Mutating a nanobody against acyl carrier protein

The target is a bacterial acyl carrier protein: MTRDDIMEKVVEVLEDALGADPEDIVPAASLTADLDAESIDFLDIVFKLEQTFGFKVGQGELFPENMTDNEEWVQGDDITEAGMAMLQEKLPHVDLTPVIESKKVSKLAGIVTVDSIVNFVERKLDAAG

The starting nanobody, numbered sequentially along its chain, is: QVQLQESGGGSVQAGGSLKLSCAASGRTSSISAMGWFRQAPGQDREFVATISWSGRPRYADSVKGRFTISRDNAKNTGYLQMNSLKPEDTAVYYCAAVTTFGGRGLIFNIYWGQGTQVTVSS

All structures and outcomes here are computed predictions, not measurements.

The first variant puts threonine in place of Val98, tyrosine in place of Phe101 and proline in place of Gly105, all in the nanobody's CDR3 loop. It scores far above the start and becomes the best design so far. The pose shifts, and residue 98 moves from the target's Leu43 to its Ser39 and Ile40. Tyr101 keeps the old ring's contact with target Thr68, reaches Val105 and hydrogen-bonds to Gly76 and Asp77, while Pro105 only grazes the surface. No single mutation can be credited.

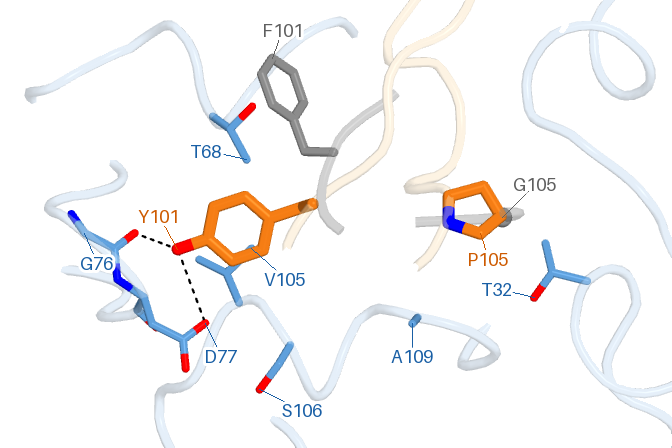
Tyrosine in place of Phe101 and proline in place of Gly105, with old side chains gray, new ones orange, and target residues including Thr68, Asp77 and Ala109 blue. In every panel, a dashed line is a polar contact in that particular model; only those that persist from model to model count as bonds in the text.

Next come asparagine in place of Ser32 in CDR1 and, in CDR3, arginine in place of Gly102 and serine in place of Ile110. The variant comes out ahead in the prediction, and all three are kept. Residue 32 loses its hydrogen bond to target Glu38, but Arg102 now lies against target Gly76 and Asp77, where a positive charge plausibly suits the acidic surface. Ser110 preserves isoleucine's contacts with target Leu43 and Asn66.

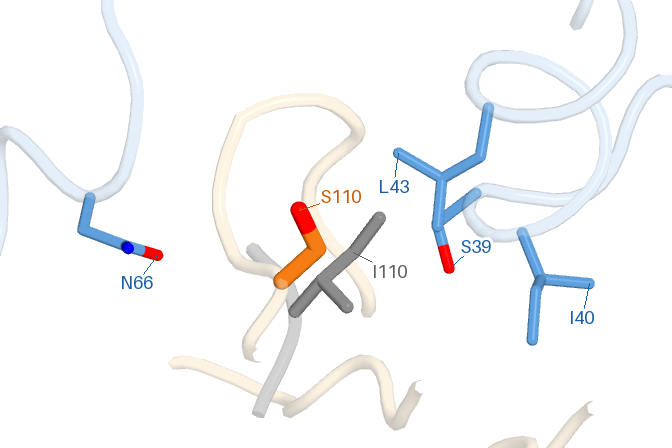
Serine in place of Ile110, near target Leu43 and Asn66.

With asparagine in place of Gly35 in CDR1, isoleucine in place of Thr50 in CDR2 and isoleucine in place of Asn109 in CDR3, the nanobody scores far below the best design so far. Gly35 and Thr50 sat by target Ile40, and Asn109 hydrogen-bonded to target Thr68. Crowding or the loss of that bond may be responsible, but the variant cannot be placed reliably enough to tell.

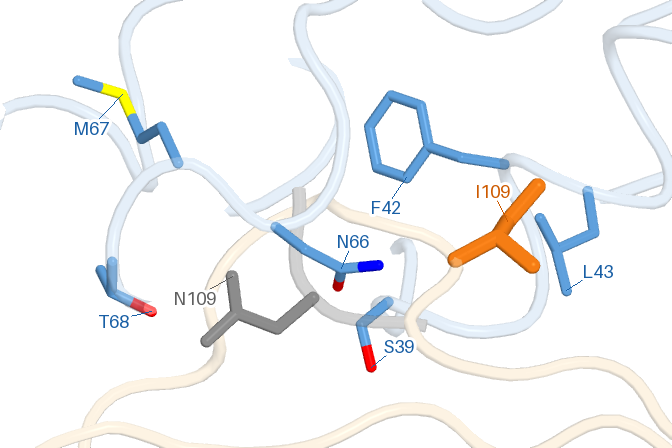
Isoleucine in place of Asn109, overlaid on the earlier pose near target Asn66 and Thr68.

Glycine in place of Tyr101, alone, comes out far behind. The tyrosine rested against target Thr68, Val74, Gly76 and Val105 and hydrogen-bonded to the Gly76 backbone. Glycine has no side chain to cover this patch, and the neighboring Arg102 also loses touch with target Gly76.

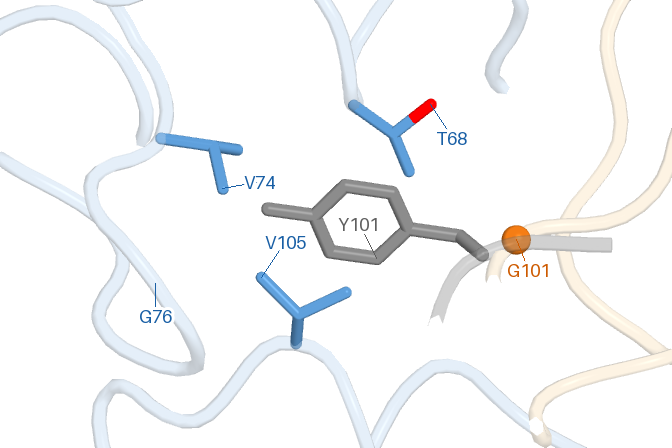
Glycine in place of Tyr101, with target Thr68, Val74, Gly76 and Val105.

In CDR2, histidine in place of Arg58 scores below the best design so far. Arginine formed salt bridges with the target's Asp41 and Asp44 and a hydrogen bond to its Ala17 backbone. Histidine, shorter and mostly uncharged, makes no lasting contact, and no new salt bridge compensates, which probably explains the drop.

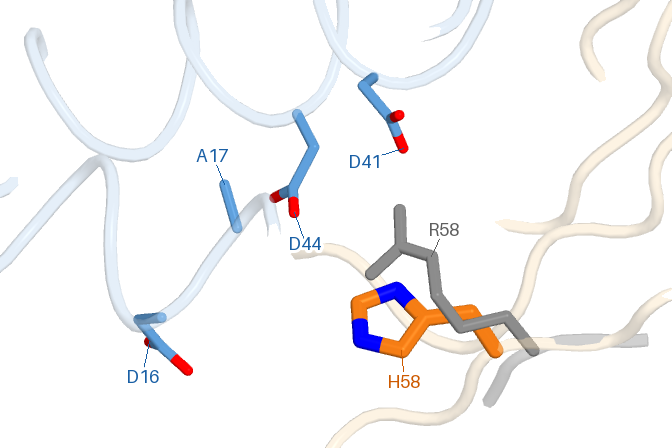
Histidine in place of Arg58, with target Ala17, Asp41 and Asp44.

Another variant combines tyrosine in place of Asn109, tyrosine in place of Ser110 and glutamine in place of Tyr111 at the end of CDR3. It falls far behind in the prediction. Residue 109 switches its hydrogen bond from target Thr68 to Asp69, Tyr110 adds contact with target Glu65, and Gln111 loses the old tyrosine's hold on target Asn66 and Asp69. These mixed gains and losses do not readily explain so large a fall.

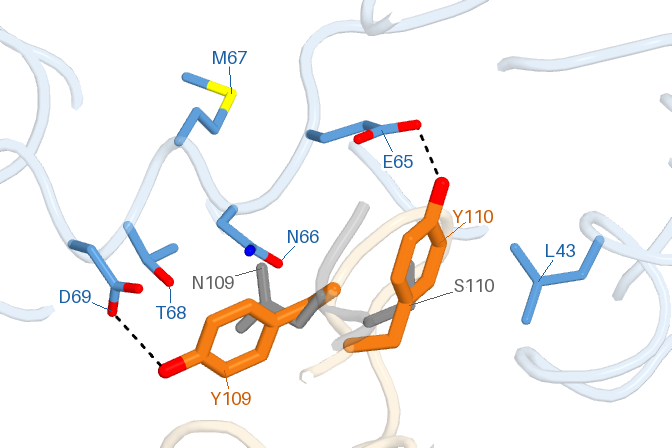
Tyrosines in place of Asn109 and Ser110, near target Leu43, Glu65, Asn66 and Asp69.

Phenylalanine in place of Tyr101, glycine in place of Arg102 and threonine in place of Ser110 together score far below the best design so far. Phe101 touches only target Thr68, and Gly102 gives up target Gly76 and Asp77. Thr110 trades a backbone hydrogen bond to target Asn66 for a bond to Glu65. The retreat from the target's Gly76 loop may matter, though the three effects cannot be separated.

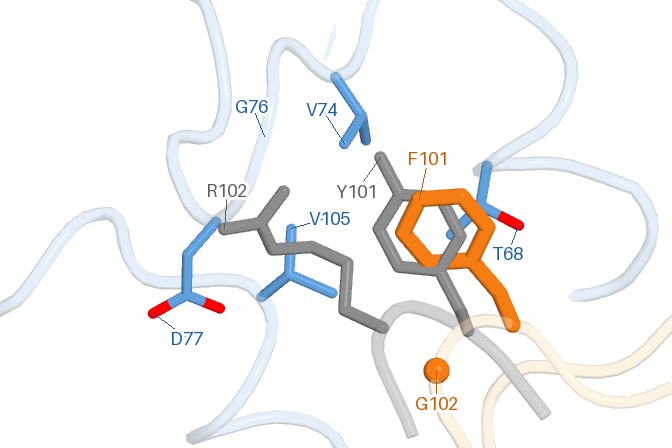
Phenylalanine in place of Tyr101 and glycine in place of Arg102, with target Thr68, Gly76 and Asp77.

A variant with glutamate in place of Asn32, aspartate in place of Asn109 and phenylalanine in place of Tyr111 comes out behind. Glu32 stays peripheral, but Asp109 loses the hydrogen bond to target Thr68 and brings a negative charge close to target Glu65. Phe111, lacking a hydroxyl, no longer bonds to target Asp69. The pose also shifts, so repulsion is only one possible cause.

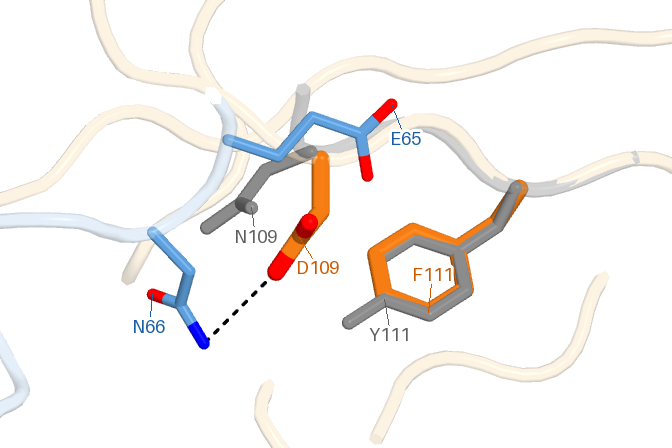
Aspartate in place of Asn109 and phenylalanine in place of Tyr111, near target Glu65 and Asn66, with the earlier nanobody overlaid on the new pose.

Serine in place of Tyr101 scores below the best design so far. It only brushes target Thr68 and leaves the tyrosine's other partners, Val74, Gly76 and Val105, untouched. A hydroxyl on a short side chain appears to be no substitute for the ring.

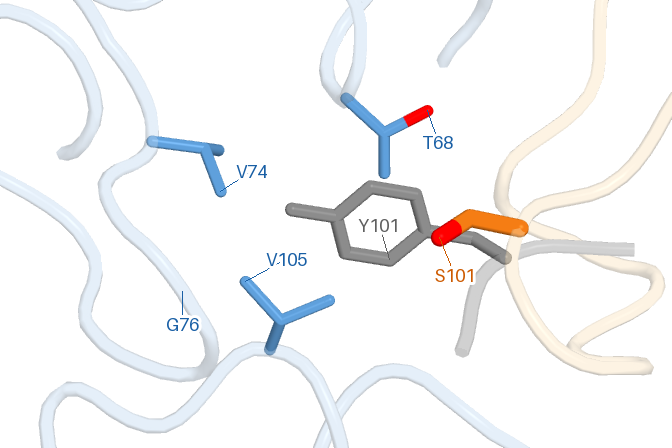
Serine in place of Tyr101, with target Thr68, Val74, Gly76 and Val105.

Glycine in place of Leu106, within CDR3, comes out ahead and is carried forward. Neither residue makes more than glancing contact, and the neighboring Ile107 loses its contacts with target Phe42, Phe63 and Val112. The contacts do not explain the gain, although glycine's flexible backbone may let the loop settle with less strain.

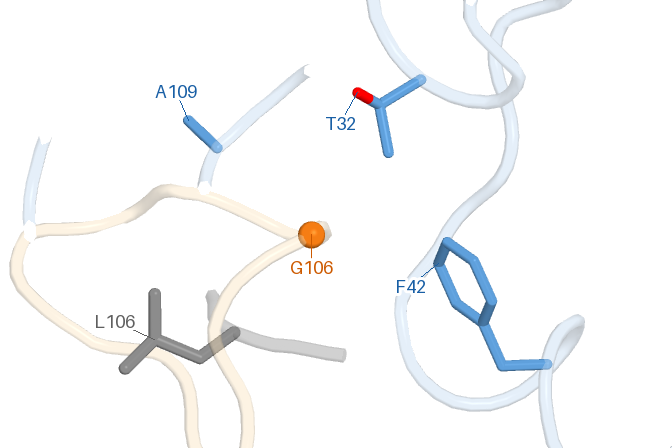
Glycine in place of Leu106, near target Thr32, Phe42 and Ala109, with the earlier nanobody overlaid on the new pose.

Serine in place of Thr50, phenylalanine in place of Tyr101 and methionine in place of Phe108 leave the prediction about level, and they are not adopted. Ser50 still meets target Ile40, and Phe101 lies against target Asp77 instead of hydrogen-bonding to it. Met108 exchanges target Phe42 for Leu43 and Phe63 while keeping the backbone bond to Asn66. Each replacement seems similar enough to do the original's job.

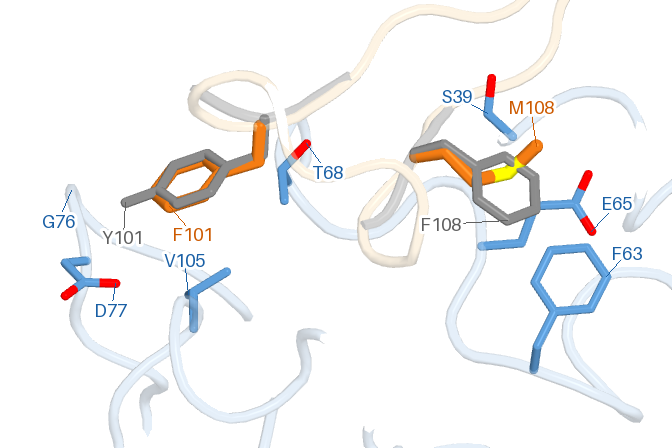
Methionine in place of Phe108 and phenylalanine in place of Tyr101, with target Ser39, Phe63, Thr68 and Asp77.

With aspartate in place of Ile107, aspartate in place of Phe108 and glycine in place of Asn109, the variant scores far below the best design so far. No dependable pose emerges. Ile107 had rested on the target's Val105, Ser106, Leu108 and Ala109, and Phe108 on its Ser39, Phe42 and Glu65. Carboxylates probably suit these partly hydrophobic surfaces poorly, and glycine removes the side chain that bonded to target Thr68 and Asp69.

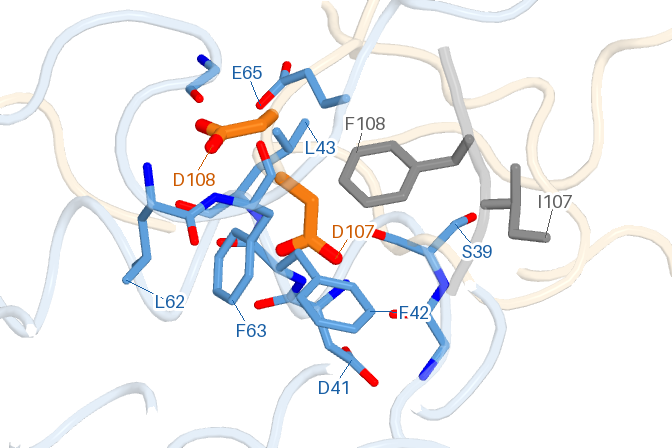
Aspartates in place of Ile107 and Phe108, overlaid on the earlier pose near target Phe42, Leu43 and Glu65.

Valine in place of Ile107 scores about the same, so isoleucine stays. The shorter side chain loses target Val105 and Ser106 but still reaches Leu108 and Ala109, suggesting that a smaller hydrophobic contact is enough.

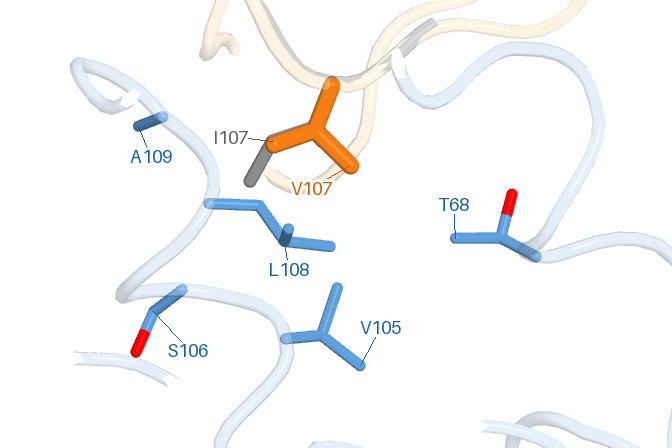
Valine in place of Ile107, with target Val105, Ser106, Leu108 and Ala109.

Glutamate in place of Asn109 comes out behind in the prediction. The neutral amide hydrogen-bonded to target Thr68 and Asp69, whereas glutamate bonds to the target's Asn66 backbone and sets a like charge beside Asp69. The nanobody's Phe108 and Ser110 lose their backbone bonds to target Asn66, and its Tyr111 loses the bond to Asp69. Repulsion may thus unsettle the whole segment.

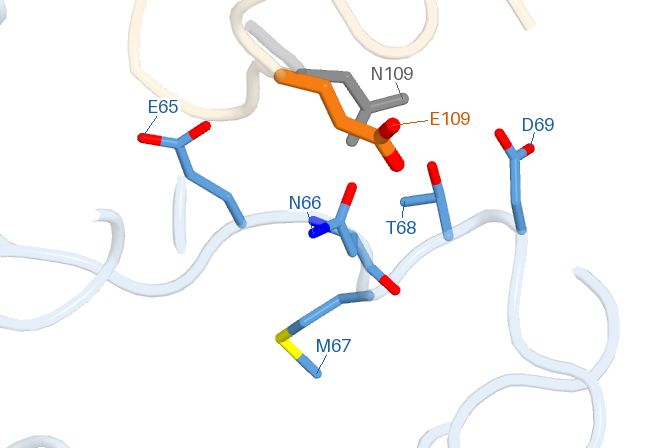
Glutamate in place of Asn109, beside the target loop from Glu65 to Asp69.

Aspartate in place of Thr50 makes little difference to the prediction and is not kept. Like threonine, it touches target Ile40. Its charge lies near target Asp41 without apparent cost, so a nearby like charge need not always be harmful.

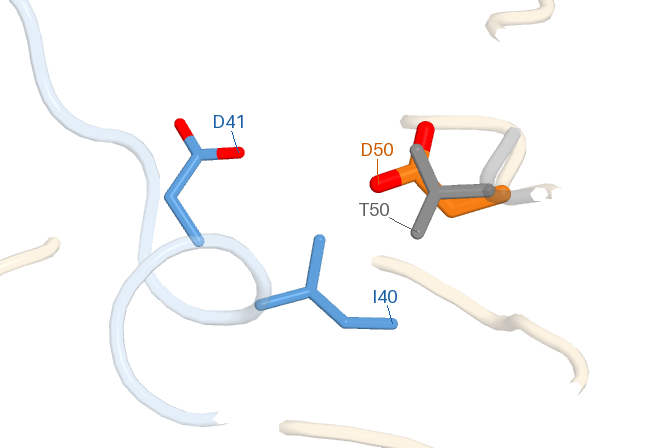
Aspartate in place of Thr50, with target Ile40 and Asp41.

Proline in place of Arg58 comes out roughly even with the best design so far, which remains unchanged. Proline gives up both the hydrogen bond to target Ala17 and the salt bridge to target Asp41. However, the nanobody's Arg56 now pairs with Asp41, a possible compensation that the histidine variant, made from an earlier design, lacked.

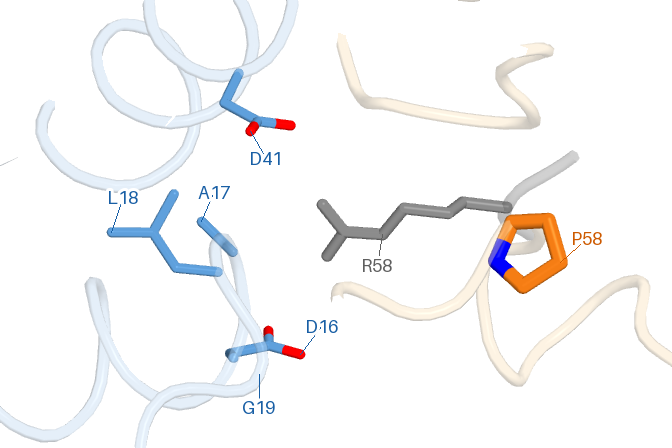
Proline in place of Arg58, with target Asp16, Ala17 and Asp41.

Phenylalanine in place of Tyr101, now on its own, scores about level, and tyrosine is retained. The hydrogen bond to target Asp77 disappears, but the ring covers target Thr68, Gly76, Asp77 and Val105. Set beside the glycine and serine variants, this suggests that the ring matters more than the hydroxyl.

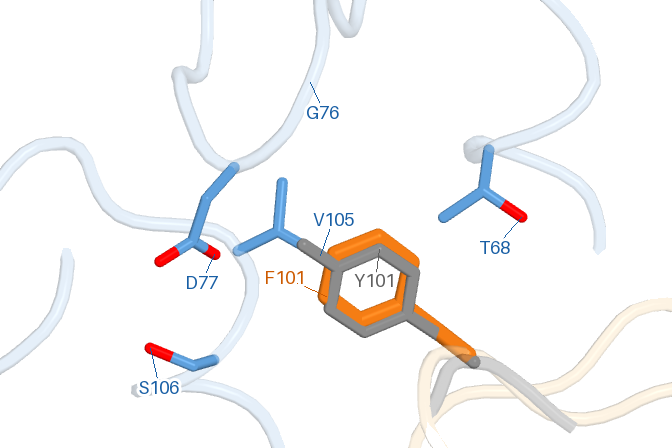
Phenylalanine in place of Tyr101, with target Thr68, Gly76, Asp77 and Val105.

The best design overall carries Asn32, Thr98, Tyr101, Arg102, Pro105, Gly106 and Ser110. It scores far above the start, and its interface is predicted with confidence. Its sequence is: QVQLQESGGGSVQAGGSLKLSCAASGRTSSINAMGWFRQAPGQDREFVATISWSGRPRYADSVKGRFTISRDNAKNTGYLQMNSLKPEDTAVYYCAATTTYRGRPGIFNSYWGQGTQVTVSS

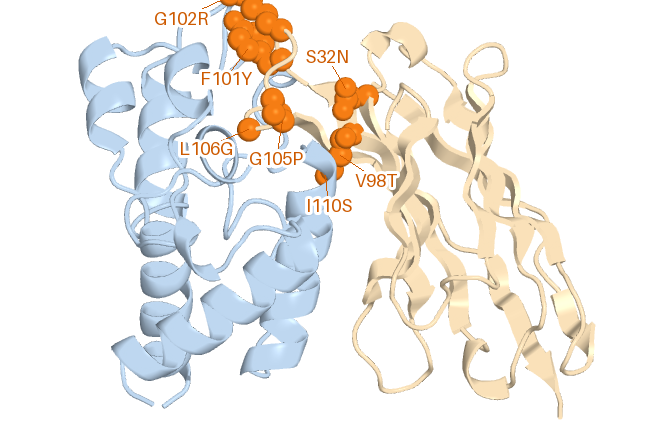
The final complex, with the target pale blue, the nanobody pale orange and side chains that differ from the start as orange spheres.

Against this target, the predictions favor an interface carried mainly by CDR3. Nanobody position 101 calls for an aromatic ring over target Thr68 and Val105. Positions 107 and 108 appear to suit hydrophobic side chains, with some freedom of shape, and glycine is preferred to leucine at 106. Neutral Asn109 and Tyr111 supply hydrogen bonds to the target's Thr68 and Asp69 region, while the backbone at 108 and 110 holds target Asn66. Thr98 and Arg102 belong to favored combinations, but neither is tested alone.

Outside CDR3, the nanobody's Phe37 and Trp112 cover target Leu43 and Phe47, and position 50 accepts several small side chains against target Ile40. The predictions also seem to favor an arginine, at 58 or 56, that reaches target Asp41. They disfavor small residues at 101 and an acidic one at 109. On the weaker evidence of combined mutations, they also argue against acids at 107 and 108 and against giving up Tyr111.